The site on this bacterial DUF3846 domain-containing protein poses a mixed chemical problem. Exposed strand backbone and hydrophobic side chains lie among acidic groups and an arginine, so a binder has to replace the water around the polar groups it covers while also fitting the greasy ones.

Target sequence: MKAILIDPRGKPPVSEIDVVNELEPLQKIVGGYLEAHRLESGDLLLVDEDYNMKANPKFKGKFDIKWVVRPGRTRTDIFGGRGLIVGSKGDNFTDPKLNLLAASRLANIHIS

Starting nanobody, the first template: EVQLVESGGGLVEAGGSLRLSCVASGLTSSLNSMAWFRQVPGQEREFVSHIYWNAPLKYYADSVKGRFTISRDNAKNAMYLQMNELKPDDTAVYYCAANIGPRRRLRLPSGYDFWGQGTQVTVSS

Backbone model:
Amino acid sequence: MKAILIDPRGKPPVSEIDVVNELEPLQKIVGGYLEAHRLESGDLLLVDEDYNMKANPKFKGKFDIKWVVRPGRTRTDIFGGRGLIVGSKGDNFTDPKLNLLAASRLANIHIS
Amino acid sequence: EVQLVESGGGLVEAGGSLRLSCVASGLTSSLNSMAWFRQVPGQEREFVSHIYWNAPLKYYADSVKGRFTISRDNAKNAMYLQMNELKPDDTAVYYCAANIGPRRRLRLPSGYDFWGQGTQVTVSS
């Protein structure tokens, strides 16, 4: 399965990767239990649910996603560690609808 | 007003099975997540399992992994817990919980805004 990795400490910080479409392999990439957020494309952003509770998270850094709440209003959500963008259909993860260029524009990496 | 109604509790012998149901009504927007918690008198509510409403993600407490299965029916706004290989230690009041907005820490009671009244599960030895 294809996925888009957001890694604030990665070079490049946004890349396309191949992943095993199983819960444990996905958890290892993200570094914790998966928390899911739906993007405007219909894709899911998977992040570490417990990042803010960890004294020494496996993956460092932060990024934000700008999200349209309603016409004329946006919200920015900040996430810690790695993010993984995947598609979804029914009860399955799929390849994302977003391509790498679109995801690179969506994710804003924090310099800190 | 959002209401959660649990059903399916009862008395069962050790090694037996039960299936719990929870139906949500009064929703003003789509569900985000639903969960099962359980409570023994004198103890805090214990996480059992949660399911995302719009993602293929399910999580279980270690004590129930492999014995319990959470599922959902989005069309009915219903969540289920199939409980197999029941043990006396599974005896508790089981609560359905839900939220409709983005929330974090979904393995904690604070991750949920709405709660059912609970259904008693009793496992005899």

Numbering is sequential along each chain. All structures and binding outcomes here are computed, and none has been measured.

## Mutant 1: R107Q

Binder Arg107, in CDR3, rests against target Tyr33 and forms salt bridges with Glu49 and Asp50. If R107Q goes ahead, the template is predicted to be the better binder. The mutant has no reliable pose, but neutral glutamine probably cannot replace a cation beside two carboxylates.

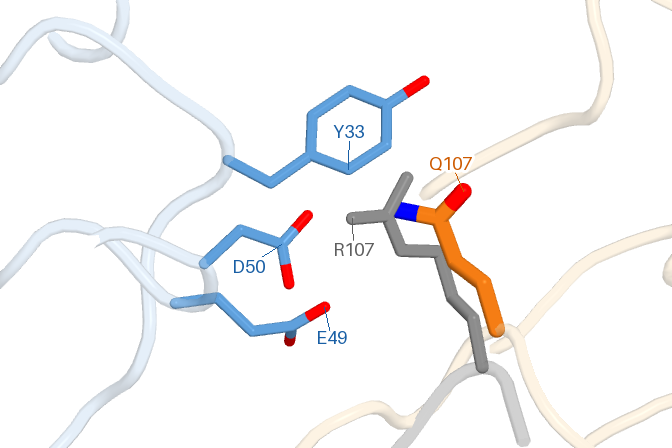
R107Q beside target Tyr33, Glu49 and Asp50, with the old side chain gray, the new one orange and target residues blue. Here and below, any dashes link polar atoms that lie close in one sampled model; the description keeps to bonds found in a majority of the models.

## Mutant 2: Y52N

Binder Tyr52, in CDR2, lies against target Glu35 and Ala36 and hydrogen bonds to the Ala36 backbone. Introduced into the binder, Y52N severely compromises predicted affinity. The pose becomes uncertain. Asparagine can hydrogen bond, but is probably too short to reach that strand.

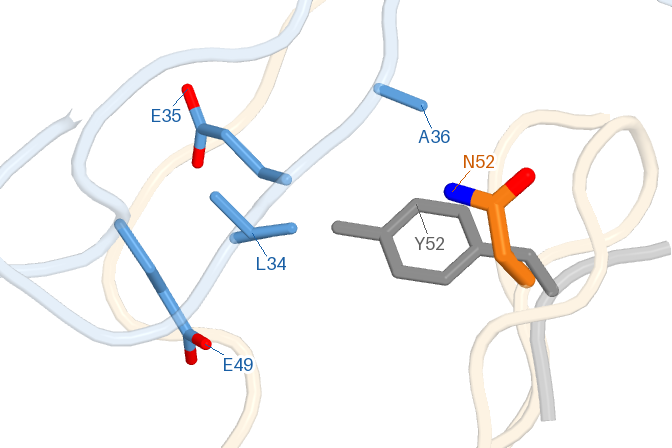
Y52N with target Leu34, Glu35 and Ala36.

## Mutant 3: P56E

Binder Pro56, in CDR2, nestles against target Asp91, Asn92 and Phe93. In the P56E mutant, modelled recognition is poorer than in the template. No dependable pose emerges. Losing the ring may loosen the loop, and glutamate would bring a like charge toward Asp91.

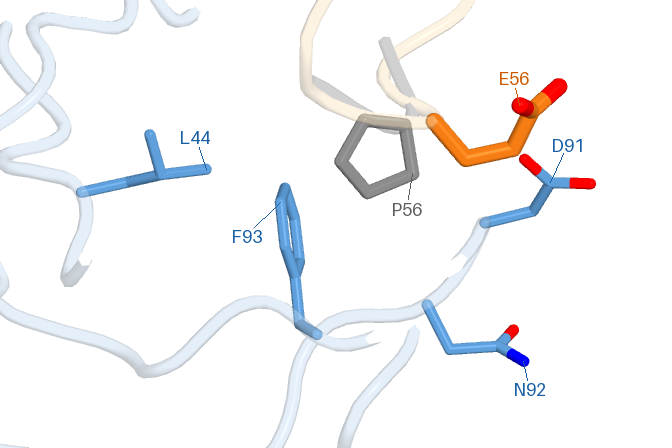
P56E with target Asp91, Asn92 and Phe93.

## Mutant 4: Y52R+L57V+Y59W

In CDR2, Tyr52 holds the target's Ala36 backbone, Leu57 contacts target Leu34 and Phe93, and Tyr59 meets target Leu23, Tyr33 and Leu34, hydrogen bonding to the last one's backbone. With Y52R+L57V+Y59W, the template is predicted to remain by far the better binder. Placement is unresolved. Removing both tyrosine hydroxyls and shortening the leucine could all contribute.

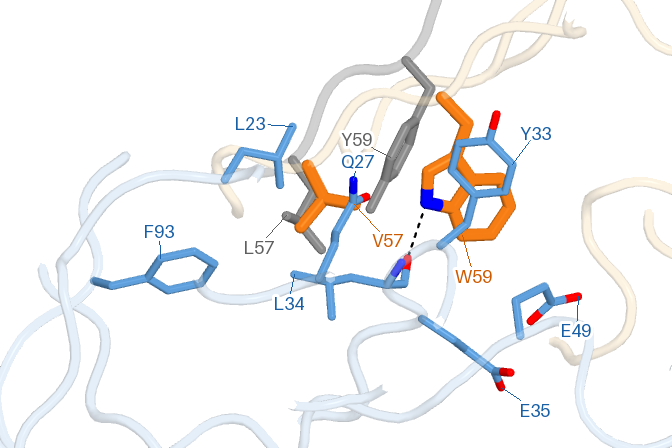
Y59W and L57V with target Leu23, Tyr33, Leu34 and Phe93.

## Mutant 5: W53V+N54D+R104K

In CDR2, Trp53 has no steady target contact and Asn54 makes a backbone hydrogen bond to target Arg38, while CDR3 Arg104 pairs with target Glu35. Together, W53V+N54D+R104K improve predicted affinity, and this becomes the template.

Asp54 keeps the hydrogen bond and adds a salt bridge to Arg38. Val53 stays out of contact, and Lys104 only grazes target Glu49. Binder Arg103 takes over Glu35, touches target His37 and hydrogen bonds to the Ile78 backbone, while Tyr59 loses its packing against Leu34. The new charge pair and rearranged CDR3 are plausible causes, but no edit is isolated.

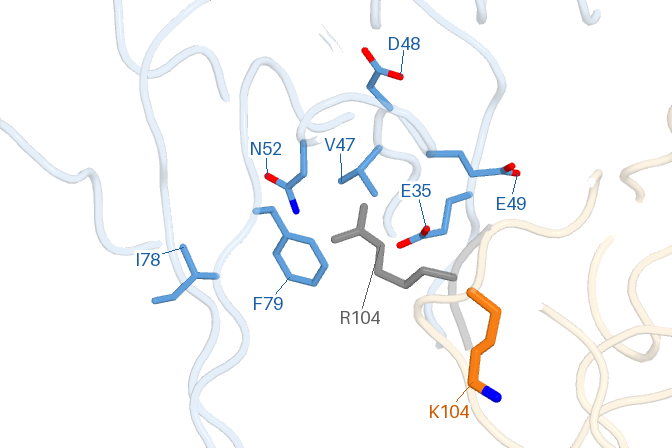
R104K with target Glu35, Glu49 and Ile78.

## Mutant 6: G111A

Binder Gly111, in CDR3, has no lasting contact with the target. In the G111A mutant, predicted recognition falls below the template's. Ala111 makes no steady contact either. Tyr59 regains target Leu34, but Arg103 loses Glu35, His37 and Ile78, suggesting that the methyl group shifts the loop.

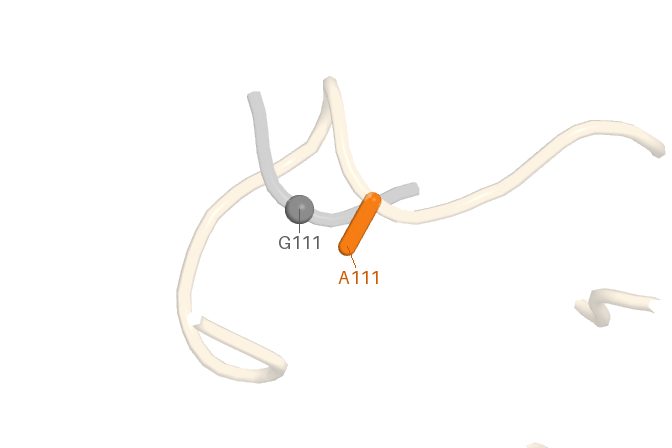
G111A, with no target residue near enough to draw.

## Mutant 7: R103M

Binder Arg103 pairs with target Glu35, lies against His37 and Phe79, and hydrogen bonds to the Ile78 backbone. If R103M goes ahead, the template is expected to bind much better than the mutant. Met103 merely brushes Glu35 and His37. A long chain without the guanidinium's charge and hydrogen bond donors seems insufficient.

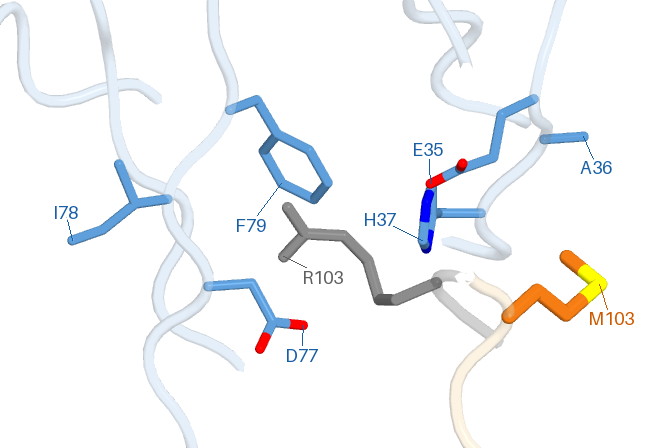
R103M with target Glu35, His37, Ile78 and Phe79.

## Mutant 8: P56E+P102H+R107P

Binder Pro56 sits against target Asp91 through Phe93, CDR3 Pro102 touches target His37, and Arg107 bridges target Glu49 and Asp50. Introducing P56E+P102H+R107P sharply lowers predicted affinity and leaves no trustworthy pose. P56E is unfavorable alone in the earlier template, as is losing Arg107, so P102H cannot be judged.

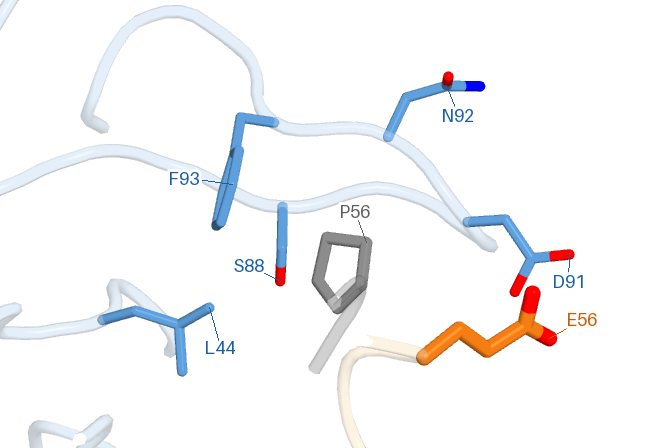
P56E laid onto the earlier design's pose, with target Ser88, Asp91, Asn92 and Phe93.

## Mutant 9: L57Y+K58W+R103S

Binder Leu57 contacts target Leu34 and Phe93, neighboring Lys58 skims target Leu23, and Arg103 engages target Glu35, His37, Ile78 and Phe79. In the L57Y+K58W+R103S mutant, computed recognition is far poorer than in the template. Its position is uncertain. Losing Arg103 might suffice, though two new aromatics could also crowd CDR2.

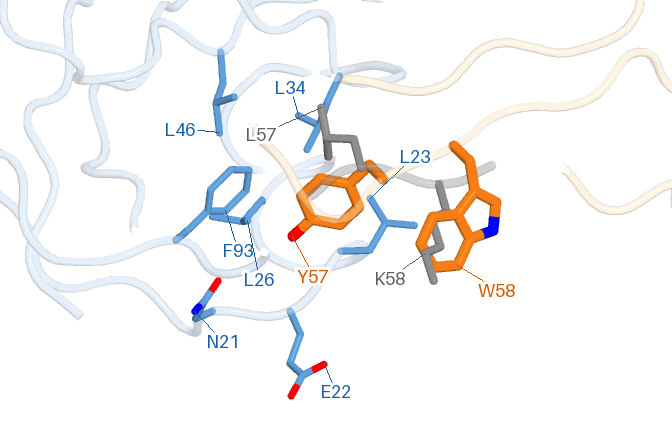
L57Y and K58W with target Leu23, Leu34 and Phe93.

## Mutant 10: P56N

Binder Pro56 still fits against target Asp91, Asn92 and Phe93. If P56N is made, the template is predicted to be much the better binder. No convincing pose results. Asparagine is neutral, so charge repulsion cannot be the whole story at this position, and proline's shape or rigidity probably matters.

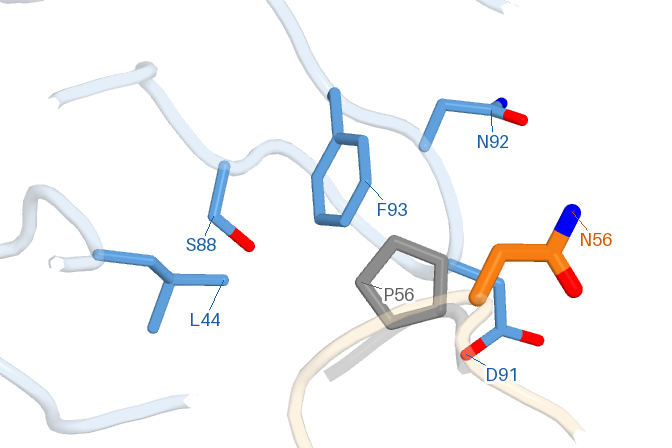
P56N with target Asp91, Asn92 and Phe93.

## Mutant 11: Y59M

Binder Tyr59 now leans on target Leu23 and Tyr33 and hydrogen bonds to Gln27 and the Leu34 backbone. Introduced alone, Y59M greatly weakens predicted affinity. The mutant cannot be placed with confidence. Methionine is hydrophobic, but lacks the flat ring and hydroxyl that seem to suit this partly polar patch.

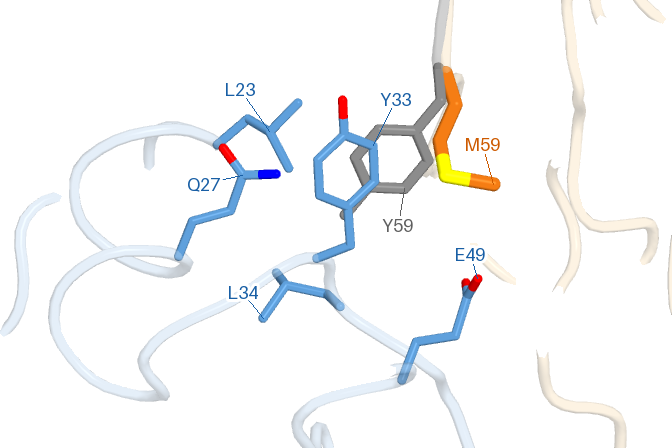
Y59M laid onto the earlier design's pose, with target Leu23, Gln27, Tyr33 and Leu34.

## Mutant 12: Y52L

Binder Tyr52 touches target Ala36 and hydrogen bonds to its backbone. In the Y52L mutant, predicted recognition is poorer than in the template. Leu52 hardly reaches Ala36. Binder Asp54 also loses its salt bridge to Arg38, Ala55 its contact with target Leu44, and Arg103 its bond to Ile78. The tyrosine may therefore help seat both loops.

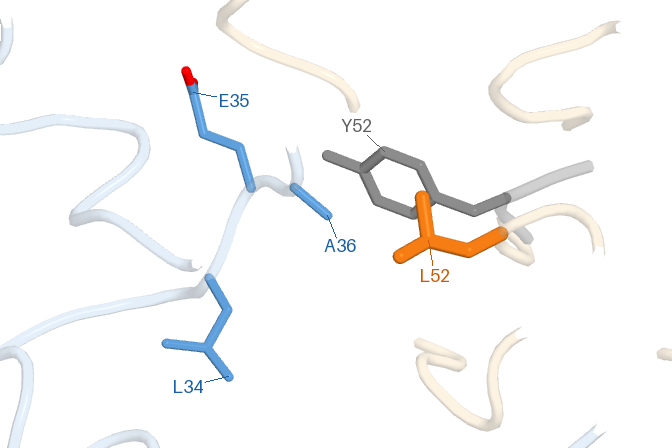
Y52L with target Leu34, Glu35 and Ala36.

## Mutant 13: D54E+R105S+R107Y

Binder Asp54 pairs with target Arg38, Arg105 pairs with target Asp50 and touches Met53, and Arg107 engages target Tyr33, Glu49 and Asp50. Against D54E+R105S+R107Y, the template is predicted to bind far better. The mutant's pose is unreliable. Stripping two cations from an acidic loop is a likely cause, although the edits are inseparable here.

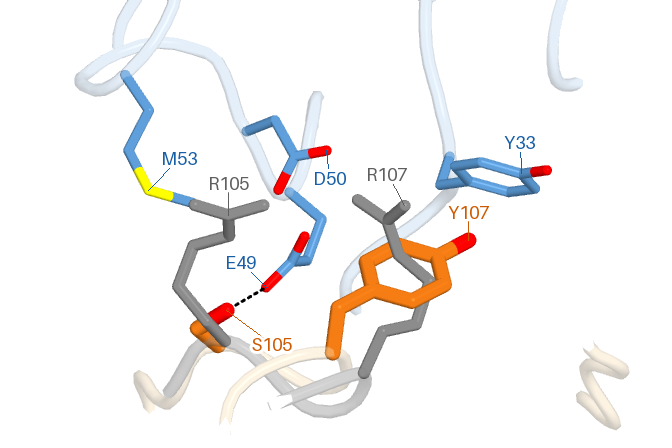
R107Y and R105S with target Tyr33, Glu49, Asp50 and Met53.

## Mutant 14: G101D

Binder Gly101, in CDR3, makes no steady target contact. Introduced into the binder, G101D improves predicted affinity and is carried into the template. Asp101 also stays off the target, so contacts do not explain the gain. It might restrain this arginine-rich loop.

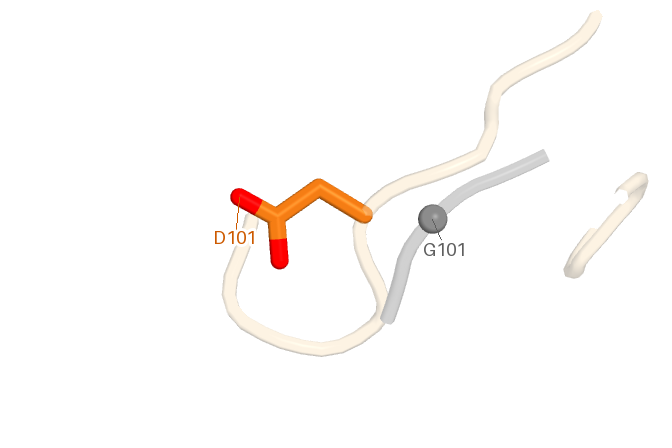
G101D, with no target residue close enough to show.

## Mutant 15: L57G

Binder Leu57 sits against target Leu34 and Phe93. In the L57G mutant, modelled recognition is far below the template's, and no firm pose is found. Glycine presumably leaves this hydrophobic patch uncovered and makes CDR2 floppier.

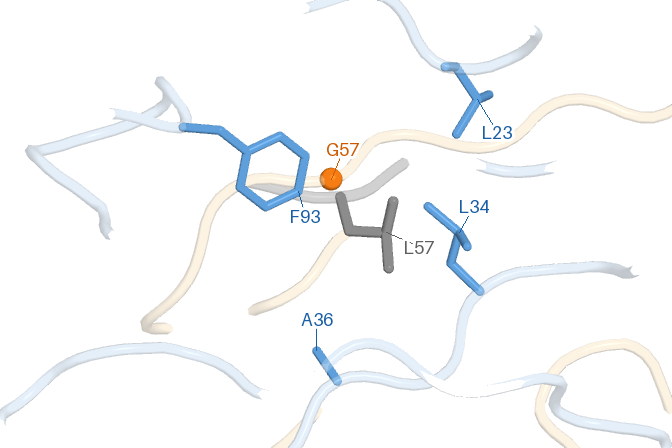
L57G with target Leu34 and Phe93.

## Mutant 16: R107F

Binder Arg107 combines contact with target Tyr33 and salt bridges to Glu49 and Asp50. If R107F goes ahead, the template is expected to be far the better binder. Phe107 keeps Tyr33 but forms neither bridge. Binder Arg105 switches from Asp50 to Glu49, and Leu106 settles against Glu49. One arginine apparently cannot do the work of two.

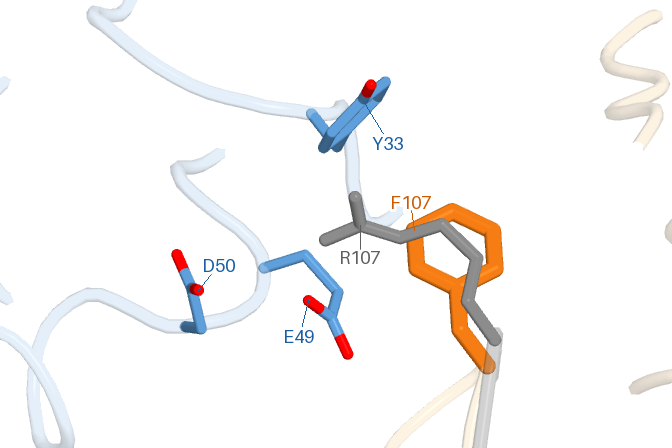
R107F with target Tyr33, Glu49 and Asp50.

## Mutant 17: G111A

Binder Gly111 still has no steady target contact, and the template now carries Asp101. Introduced here, G111A improves predicted affinity, giving a new template. Ala111 remains off the target, and contacts offer no explanation. Only Asp101 distinguishes this from mutant 6, so the two positions may jointly shape CDR3.

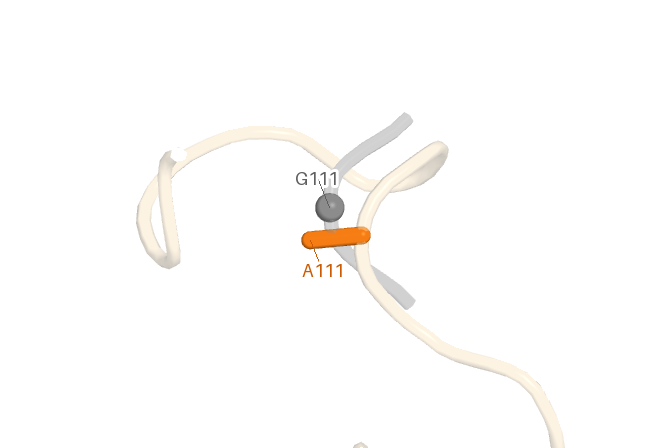
G111A, with no target residue within drawing range.

## Mutant 18: P56F

Binder Pro56 now contacts target Ser88, Asp91, Asn92 and Phe93. In the P56F mutant, predicted recognition is much poorer than in the template. Phe56 retains only Asp91 and Asn92, although binder His50 gains packing and a hydrogen bond with target Tyr33. A larger hydrophobic ring apparently cannot reproduce proline's compact fit.

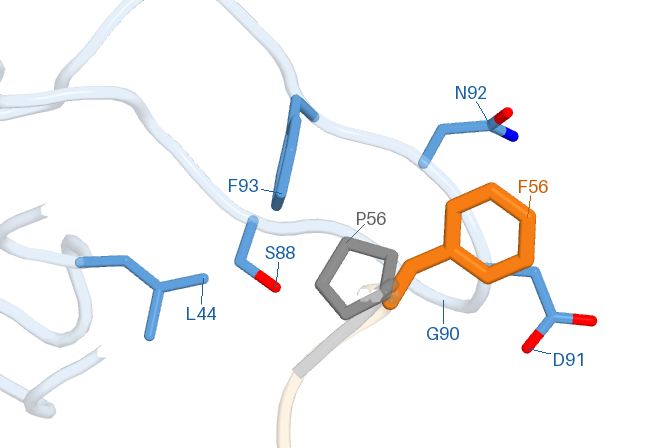
P56F with target Ser88, Asp91, Asn92 and Phe93.

## Mutant 19: L106V

Binder Leu106, in CDR3, hydrogen bonds through its backbone to target Glu49. With L106V, the template is predicted to be the much stronger binder. Val106 keeps that bond, while Tyr59 loses its bond to target Gln27. This hardly explains so large a drop, though valine's branching near the backbone may disturb the loop.

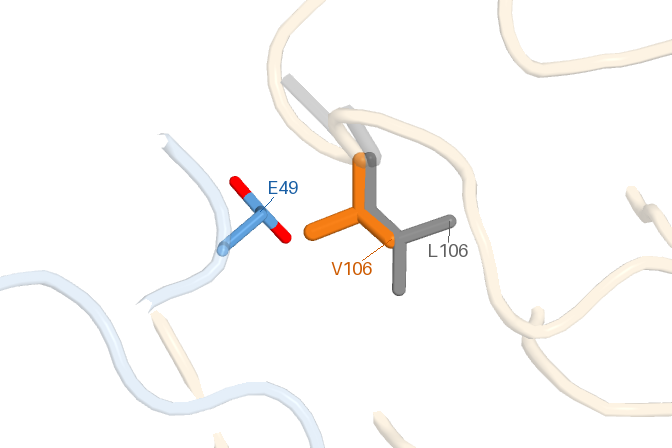
L106V with target Glu49.

## What the target asks of a binder

The best design is mutant 17, carrying W53V+N54D+G101D+R104K+G111A. It has a confidently modelled interface and is predicted to bind far better than the start.

Final sequence: EVQLVESGGGLVEAGGSLRLSCVASGLTSSLNSMAWFRQVPGQEREFVSHIYVDAPLKYYADSVKGRFTISRDNAKNAMYLQMNELKPDDTAVYYCAANIDPRKRLRLPSAYDFWGQGTQVTVSS

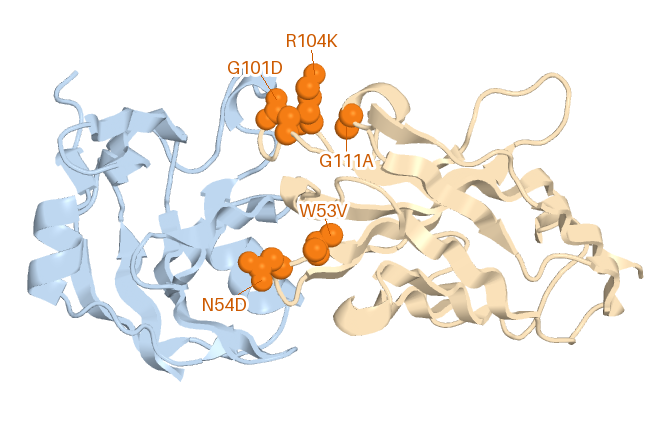
The final complex, with the target pale blue, the binder pale orange and side chains that differ from the start as orange spheres.

In CDR2, the predictions favor tyrosines at 52 and 59, reaching the target backbone at Ala36 and Leu34, a compact proline at 56, and leucine at 57 against target Leu34 and Phe93. Aspartate at 54 complements target Arg38, though its benefit is seen only in combination.

In CDR3, they favor arginine at 107 for target Glu49 and Asp50, supported by Arg105, which is never changed alone. Arginine is also preferred at 103, where it finally contacts target His37, Phe79 and the Ile78 backbone, without the earlier Glu35 salt bridge. Leucine is favored over valine at 106, and away from the interface Asp101 helps, with Ala111 helping only alongside it.

The predictions argue against neutralizing those arginines, replacing Pro56, shrinking Leu57, or trading either tyrosine for a side chain that cannot reach and hydrogen bond to the target strand.